The starting design was a 92-residue minibinder that laid three helices against its target, a phospholipase D-like domain-containing protein.

Target sequence: MADWLDDLFDEKQDAPEEQPKKDIKKDPEPENTIKVSHRMGHRNIARKVRSEQSLEAAIDWHFQEGDCFHCFSFGDVDSLTFFKMVLRQQHINYAFISTWCMAGEDVEDLRRWYKRGMIDRVDFFVGEIFRGSYPDVYNVTRKFVDEEKGRFVVFRNHAKVMAIKGARFDCLIESSANVNTNPRSENTVITVDSQLVDEYIKLFAGITPFNQNDYGAEPYMVE

Starting design: GKDDGSKDGKKKKRRKRQKRIIIRFIDKLEKRIEELEKELKKLKKAKDKDKKKIKNVAGEIRYLKGIAEEFREELKKGNIEAAYEELKLYAQ

A model of the two together, with the target as the first chain:
């Protein structure tokens, strides 16, 4: 917790209150647990992920360059859950989102964060059938891209990758998860590695789809 | 007012505390923003400007303003319990 928030929960300014609980109770018997491993010598955490709050409890928030978290889950995973977790730690200077499909509410969340100044630019790389199968979401995404001066690319894409350049750290999020309601085992890797992120951004910047499937601003150029 | 410890009274007391904490969080964000704005002004006046640090401080200011706006909106909507849970995630 940042020093300027140290007394946020202090109750001395208010009527007397109970002390915060410090007891850490043993969890109820977990069925399946998210598996998190760290290759660079940091803690490994295996937790079951059922919601955004369960994920937040399973991962150490103090990301450091070189960290790598391997998360194996047995439930629904929102396409933006991992992205939102990173956004809670820092301003995002640039991101791209590569996915087969995306919900309109996810695009509206990103637009809201952009409008609030929390994200400067988001580029989208989506699958070939996106325009035909999800025309309303395609149109909303295109309007957002115009507003934020981002790039929107449609190609034969099945990769589920998010690349993030932030004020404090850069990370890559690779996931098997799709946006759907069916329970499934999913694997997600979060890698805090600025060089890796830069390489992915360069790779995606160079994608040149056939026909007029490249819309908006010029490709984002890594320094 | 008087609180007899009933379930409704305990819930009302908890919500009032949560609301006070959210307001305090917004105040701390605004004070931190003021500090960073002073730092940004100093960086922009420096003889040898540090362009990367200027960009990062400016981004932090926008980020903190975005968080403050989010919580002001949740207060306006009356979403105290949900906002409090979200606040805990930012504050950890």
């Amino acid at each position: 917790m940042a020093d300027w928030l140290d007394d946020l929960f202090d109750e001395k300014q208010d009527a007397p209150e109970e002390q915060p609980k410090k007891d850490i109770k043993k969890d109820p018997e977990p069925e399946n647990t998210i598996k998190v491993s760290h290759r660079m010598g940091h803690r490994n955490i295996a937790r079951k992920v059922r919601s955004e709050q369960s994920l937040e409890a399973a991962i150490d928030w103090h990301f450091q360059e070189g960290d790598c978290f391997h998360c194996f889950s047995f439930g629904d995973v929102d396409s933006l859950t991992f992205f939102k977790m990173v956004l809670r730690q820092q301003h995002i200077n640039y991101a791209f989102i590569s996915t087969w499909c995306m919900a309109g509410e996810d695009v509206e969340d990103l637009r809201r964060w952009y409008k609030r100044g929390m994200i400067d630019r988001v580029d989208f790389f989506v699958g070939e059938i996106f325009r035909g199968s999800y025309p309303d979401v395609y149109n909303v995404t295109r309007k957002f891209v115009d507003e934020e001066k981002g790039r929107f690319v449609v190609f034969r894409n099945h990769a589920k990758v998010m690349a993030i350049k932030g004020a404090r750290f850069d990370c890559l999020i690779e996931s098997s998860a799709n946006v759907n309601t069916n329970p499934r085992s999913e694997n997600t890797v979060i890698t805090v590695d600025s060089q890796l992120v830069d390489e992915y951004i360069k790779l995606f910047a160079g994608i040149t789809p056939f026909n007029q499937n490249d819309y908006g601003a010029e490709p984002y150029m890594v320094e | 007012g008087k609180d007899d410890g009933s379930k409704d009274g305990k819930k009302k007391k908890r919500r009032k505390r949560q609301k006070r904490i959210i307001i305090r969080f917004i105040d701390k964000l605004e004070k931190r923003i003021e500090e960073l704005e002073k730092e940004l002004k100093k960086l922009k006046k420096a003889k040898d400007k540090d362009k990367k640090k200027i960009k990062n401080v400016a981004g932090e200011i926008r980020y903190l303003k975005g968080i403050a706006e989010e919580f002001r909106e949740e207060l306006k909507k009356g979403n105290i319990e949900a906002a409090y849970e979200e606040l805990k995630l930012y504050a950890q």

All structures and binding effects described here were computed, not measured in a laboratory.

The binder's first helix lay along the target's N-terminal segment, covering Trp4, Leu5, Leu8 and Phe9. The second rested on the target's Leu87, Gln90, His91 and Met118, with salt bridges to Arg116, Asp120 and Arg168. The third met the target's Phe9, Lys84 and Arg88. Each step made one replacement in the running best.

## Step 1: Ala91Val

Binder Ala91, in the third helix, packed against target Phe9. The bottom line on Ala91Val was improved predicted binding, and it was carried forward. Valine kept that contact, and its larger nonpolar side chain probably covered the ring better. Nearby, binder Glu85 and Leu89 reached target Gln53, while binder Gln92 lost its backbone hydrogen bond to target Met1.

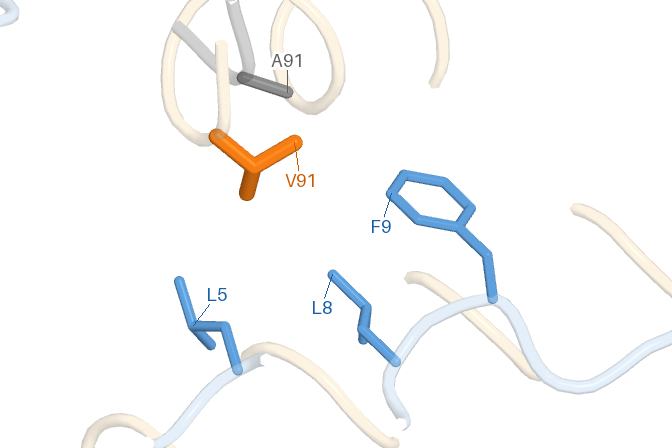
Ala91Val near target Leu5, Leu8 and Phe9, with the old side chain gray, the new one orange and target residues blue. These views use one predicted model apiece and draw its polar contacts as dashes; the text counts only contacts that most of the models share.

## Step 2: Glu69Arg

Binder Glu69, in the second helix, only grazed target Arg116. Taken on its own, Glu69Arg appeared to disfavor predicted binding strongly, and it was discarded. Arginine brushed target Lys115, and binder Tyr63 lost its hydrogen bond to the backbone of target Gln90. A positive charge was probably unwelcome beside two basic residues.

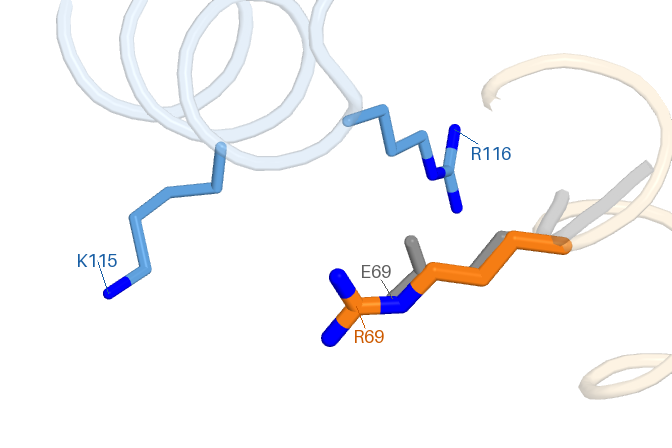
Glu69Arg beside target Lys115 and Arg116.

## Step 3: Glu70Asp

The neighboring binder Glu70 packed against target Arg116. Predicted affinity after Glu70Asp was greatly reduced, so glutamate stayed. Aspartate formed a salt bridge with Arg116, but binder Tyr63 again lost its bond to target Gln90. The shorter side chain may have pulled the helix out of place, though the contacts did not explain so large a loss.

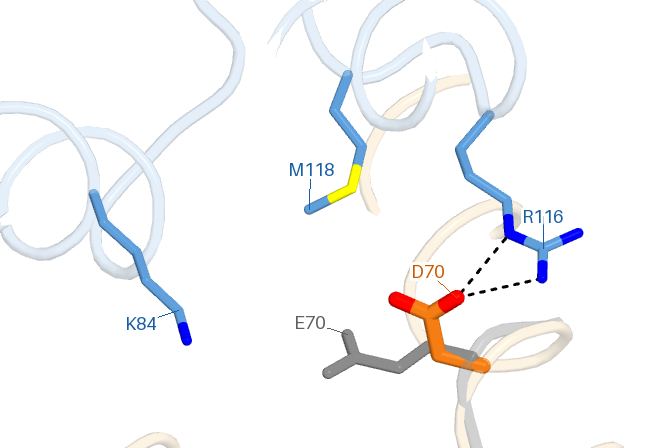
Glu70Asp with target Lys84, Arg116 and Met118.

## Step 4: Gly66Val

Binder Gly66, in the second helix, made only glancing contact with target Arg116 and Met118. In the calculations, Gly66Val appeared to compromise binding, and it was dropped. Valine packed against Met118, but the binder shifted, and its Tyr63 lost hydrogen bonds to the backbone of target Leu87 and Gln90. The gap was probably too tight for a branched side chain.

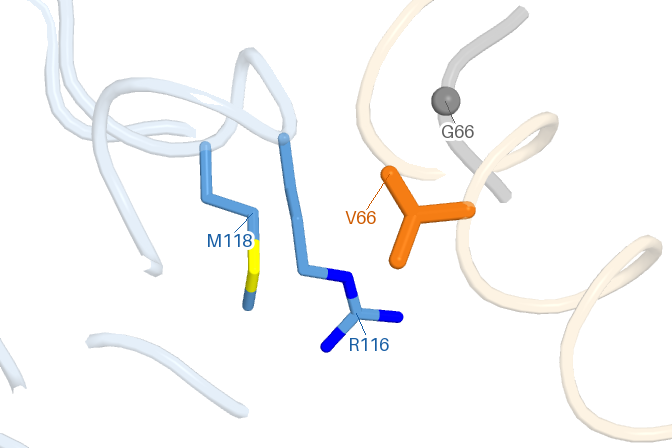
Gly66Val with target Arg116 and Met118.

## Step 5: Gly59Ala

Binder Gly59, earlier in the same helix, hydrogen-bonded through its backbone to target His91. Gly59Ala made the binder superior to the running best in predicted binding, and it was kept. Alanine packed against His91 in place of that bond, with no other contacts changing. Its methyl group probably filled a small space, and alanine also favors a helix more than glycine does.

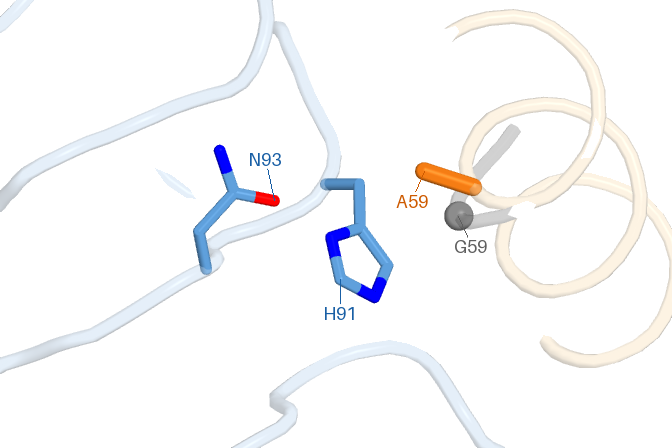
Gly59Ala with target His91 and Asn93.

## Step 6: Glu73Asp

Binder Glu73, further along the second helix, formed a salt bridge with target Arg116. The bottom line on Glu73Asp was essentially unaffected predicted binding, and glutamate was retained. Aspartate made the same bridge, which suggested that side-chain length mattered little here.

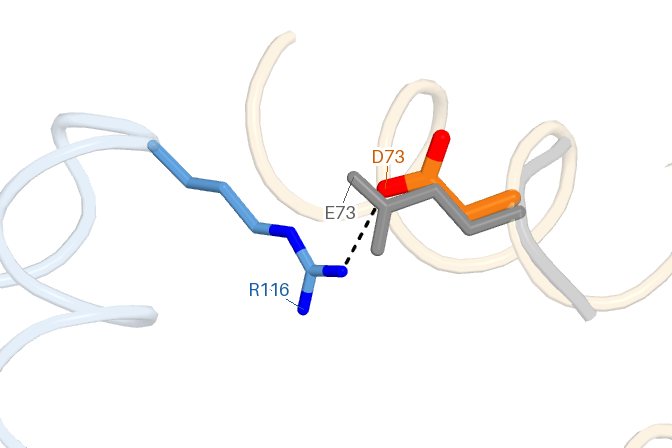
Glu73Asp beside target Arg116.

## Step 7: Tyr63Trp

Binder Tyr63, in the second helix, packed against target Gln90, His91 and Met118 and hydrogen-bonded to the backbone of Leu87, Arg88 and Gln90. Considered alone, Tyr63Trp appeared to favor predicted binding, and it joined the running best. Tryptophan gave up the bond to Arg88 but kept the others and extended the packing to target Arg88 and Gln89. The larger ring probably filled the site better while still offering a hydrogen-bond donor. Binder Glu60 and Glu70 also gained salt bridges to target Arg168 and Lys84, respectively.

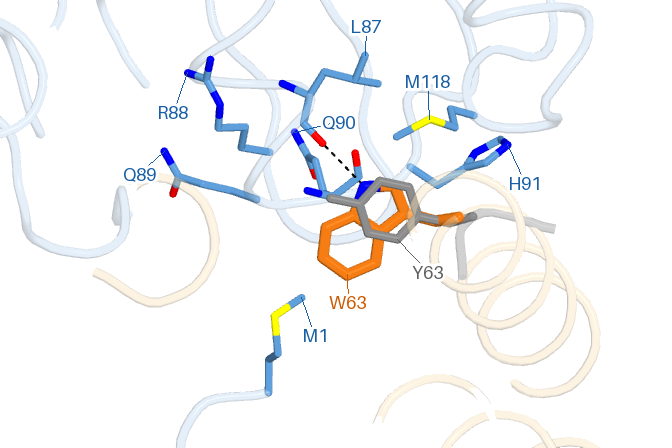
Tyr63Trp among target Met1, Leu87, Arg88, Gln89, Gln90, His91 and Met118.

## Step 8: Glu60Arg

Binder Glu60, in the second helix, paired with target Arg168. Computed affinity after Glu60Arg was reduced, and the replacement was set aside. The salt bridge disappeared, and the new arginine merely brushed target Trp4. Reversing the charge probably turned an attraction into a repulsion.

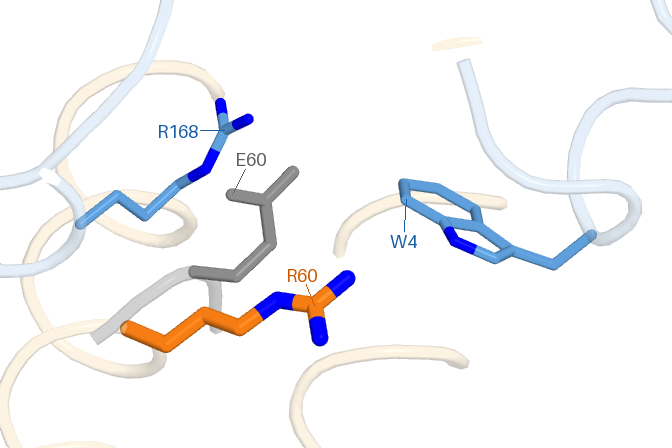
Glu60Arg with target Trp4 and Arg168.

## Step 9: Leu29His

Binder Leu29, in the first helix, packed against target Trp4. According to the modelling, Leu29His appeared neutral for binding, so leucine stayed. Histidine touched both Trp4 and Leu5 of the target, while salt bridges along the binder's second helix rearranged. The extra packing may have been offset by placing a polar ring on a nonpolar surface.

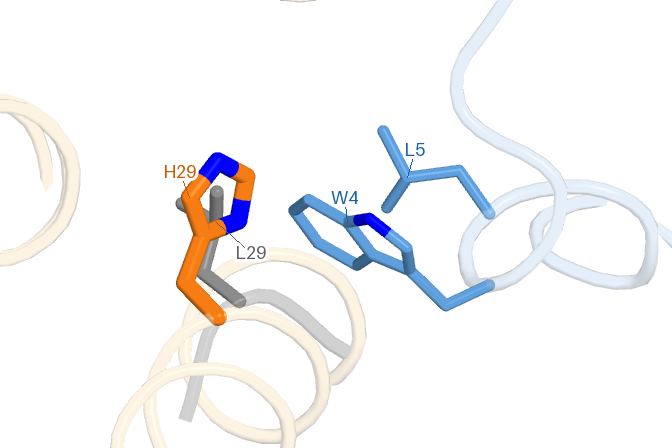
Leu29His with target Trp4 and Leu5.

## Step 10: Arg24Lys

Binder Arg24, also in the first helix, packed against target Leu8 and hydrogen-bonded to the backbone of Leu8 and Asp10. Arg24Lys left the binder on par with the running best in predicted binding and was not adopted. Lysine kept the packing and bonded to the backbone of target Asp7 instead. Either long, basic side chain seemed to suit this acidic stretch.

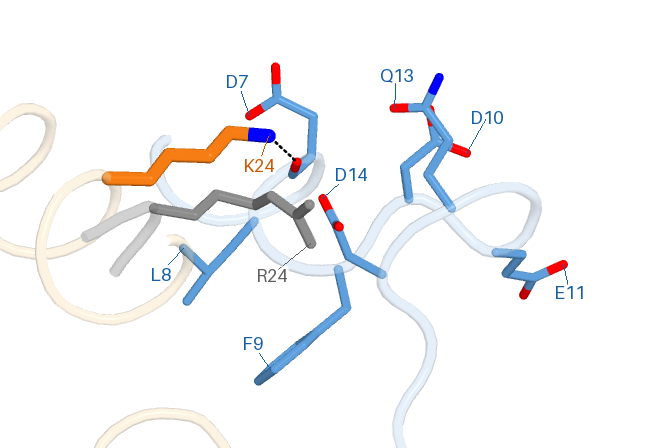
Arg24Lys with target Asp7, Leu8, Phe9, Asp10, Glu11, Gln13 and Asp14.

## Step 11: Glu73Gln

Binder Glu73, still paired with target Arg116, was next replaced by glutamine. On balance, Glu73Gln left predicted binding unaffected, and the running best stood. Glutamine hardly reached Arg116, but binder Glu70 left target Lys84 to form salt bridges with Arg112 and Arg116. This neighboring acid may have compensated for the missing charge.

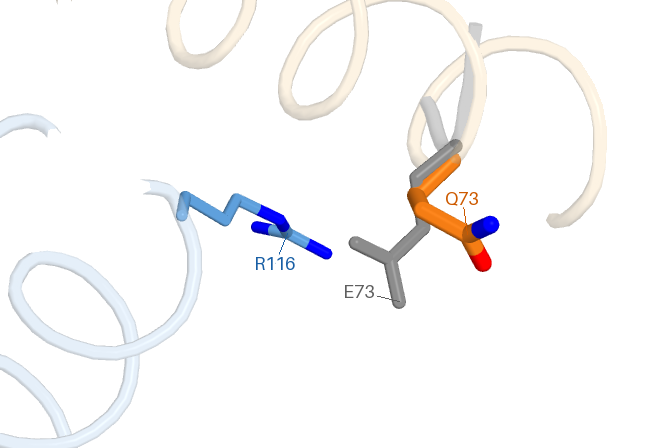
Glu73Gln beside target Arg116.

## Step 12: Arg62Ser

Binder Arg62, in the second helix, packed against target His91 and formed a salt bridge with Asp120. By itself, Arg62Ser appeared neutral for predicted binding, and it was not carried forward. Serine lost both contacts and hydrogen-bonded to the backbone of target Gly117. The new bond may have made up the difference, or the bridge may have contributed little.

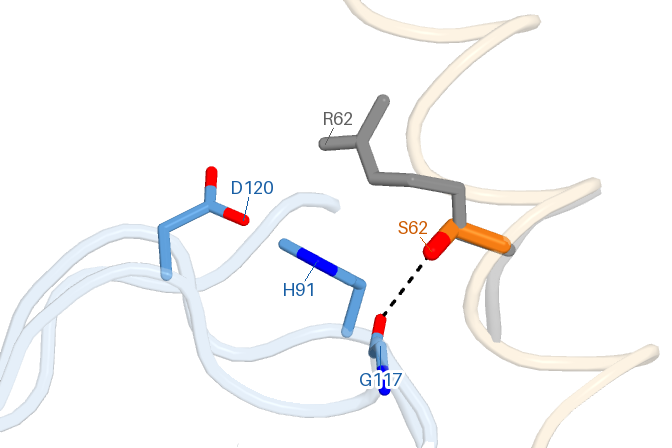
Arg62Ser with target His91, Gly117 and Asp120.

## Step 13: Tyr90Glu

Binder Tyr90, in the third helix, packed against target Arg88. Predicted affinity after Tyr90Glu fell sharply, and tyrosine was kept. The variant could not be placed reliably on the target, so its contacts were unknown. An acid might seem a natural partner for arginine, but the aromatic ring may have supplied packing that charge could not replace.

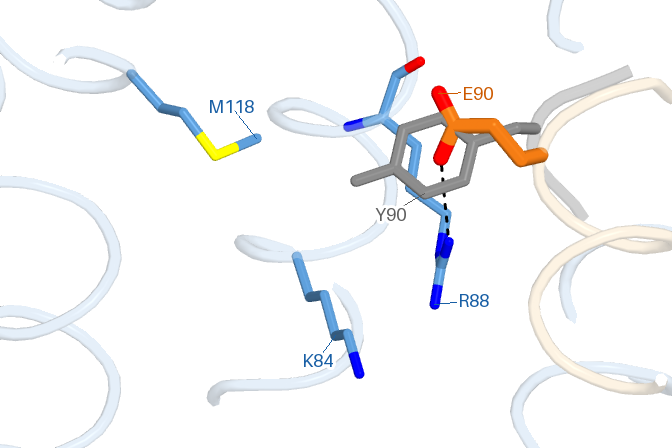
Tyr90Glu with target Lys84, Arg88 and Met118.

## Step 14: Lys19Arg

Binder Lys19, in the first helix, had no lasting contact with the target. In the calculations, Lys19Arg appeared neutral for binding, so lysine remained. Arginine also stayed clear of the target, and an exchange of like charges away from the interface probably had little to act on.

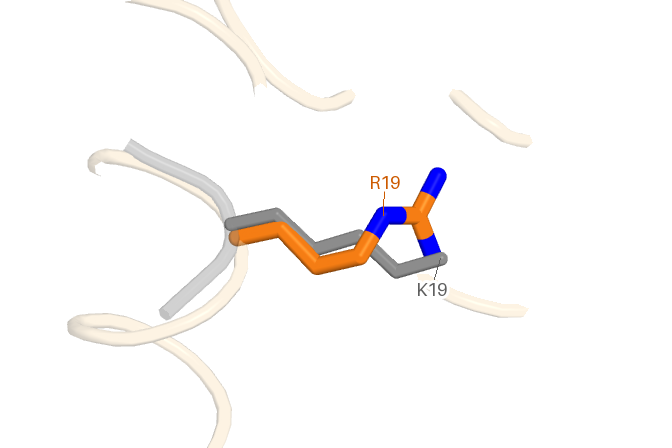
Lys19Arg, with no target residue close enough to be drawn.

## Step 15: Glu69Gln

In the running best, binder Glu69 now packed against target Arg116. Glu69Gln put the binder level with the running best in predicted binding and was not taken up. Glutamine preserved the packing. Together with Glu69Arg, this suggested that the position did not need a negative charge but tolerated a positive one poorly.

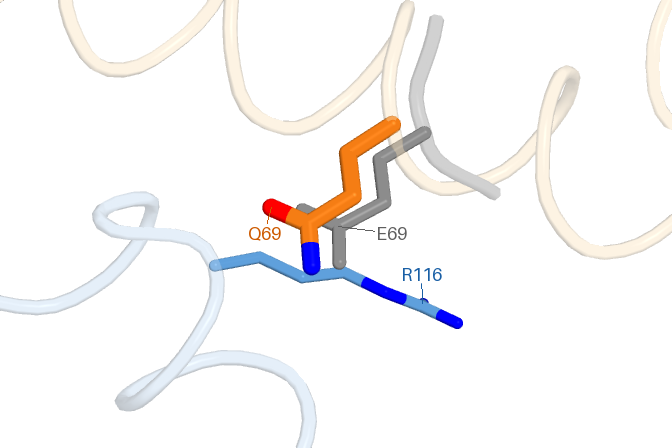
Glu69Gln beside target Arg116.

## The resulting design

The overall best combined Ala91Val, Gly59Ala and Tyr63Trp. Its interface was modelled with confidence, and its predicted binding was far better than that of the starting design.

Final design: GKDDGSKDGKKKKRRKRQKRIIIRFIDKLEKRIEELEKELKKLKKAKDKDKKKIKNVAAEIRWLKGIAEEFREELKKGNIEAAYEELKLYVQ

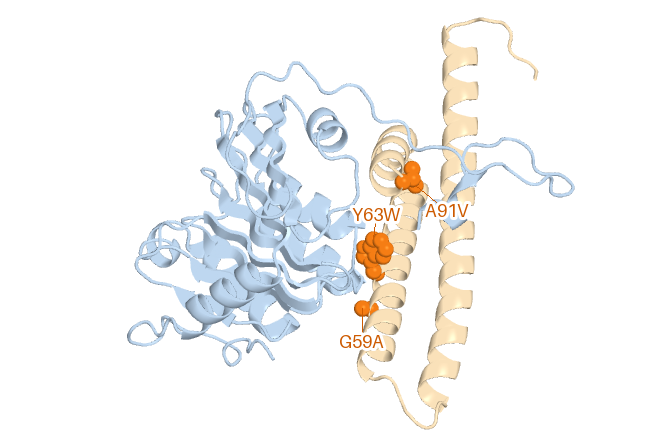
The whole final complex, with the target pale blue, the binder pale orange and side chains that differ from the start as orange spheres.

## What the predictions favor

The predictions favored modest gains in packing at existing contacts: tryptophan at binder position 63 against the target's Leu87 to His91 stretch and Met118, alanine at 59 against target His91, and valine at 91 against target Phe9. Binder Ile21, Phe25, Lys28, Leu64, Tyr84 and Leu87 also covered the target's nonpolar N-terminal patch, although they were never varied.

Around the target's basic residues, the predictions favored glutamate at binder position 60 for Arg168, glutamate at 70 for Lys84 and Arg116, and tyrosine at 90 for Arg88. Binder positions 19, 24, 29, 62 and 73 tolerated the alternatives tried, and 69 accepted glutamine. The changes to avoid were a positive charge at 60 or 69, a shortened acid at 70, a branched side chain in place of Gly66, and an acid in place of the ring at 90.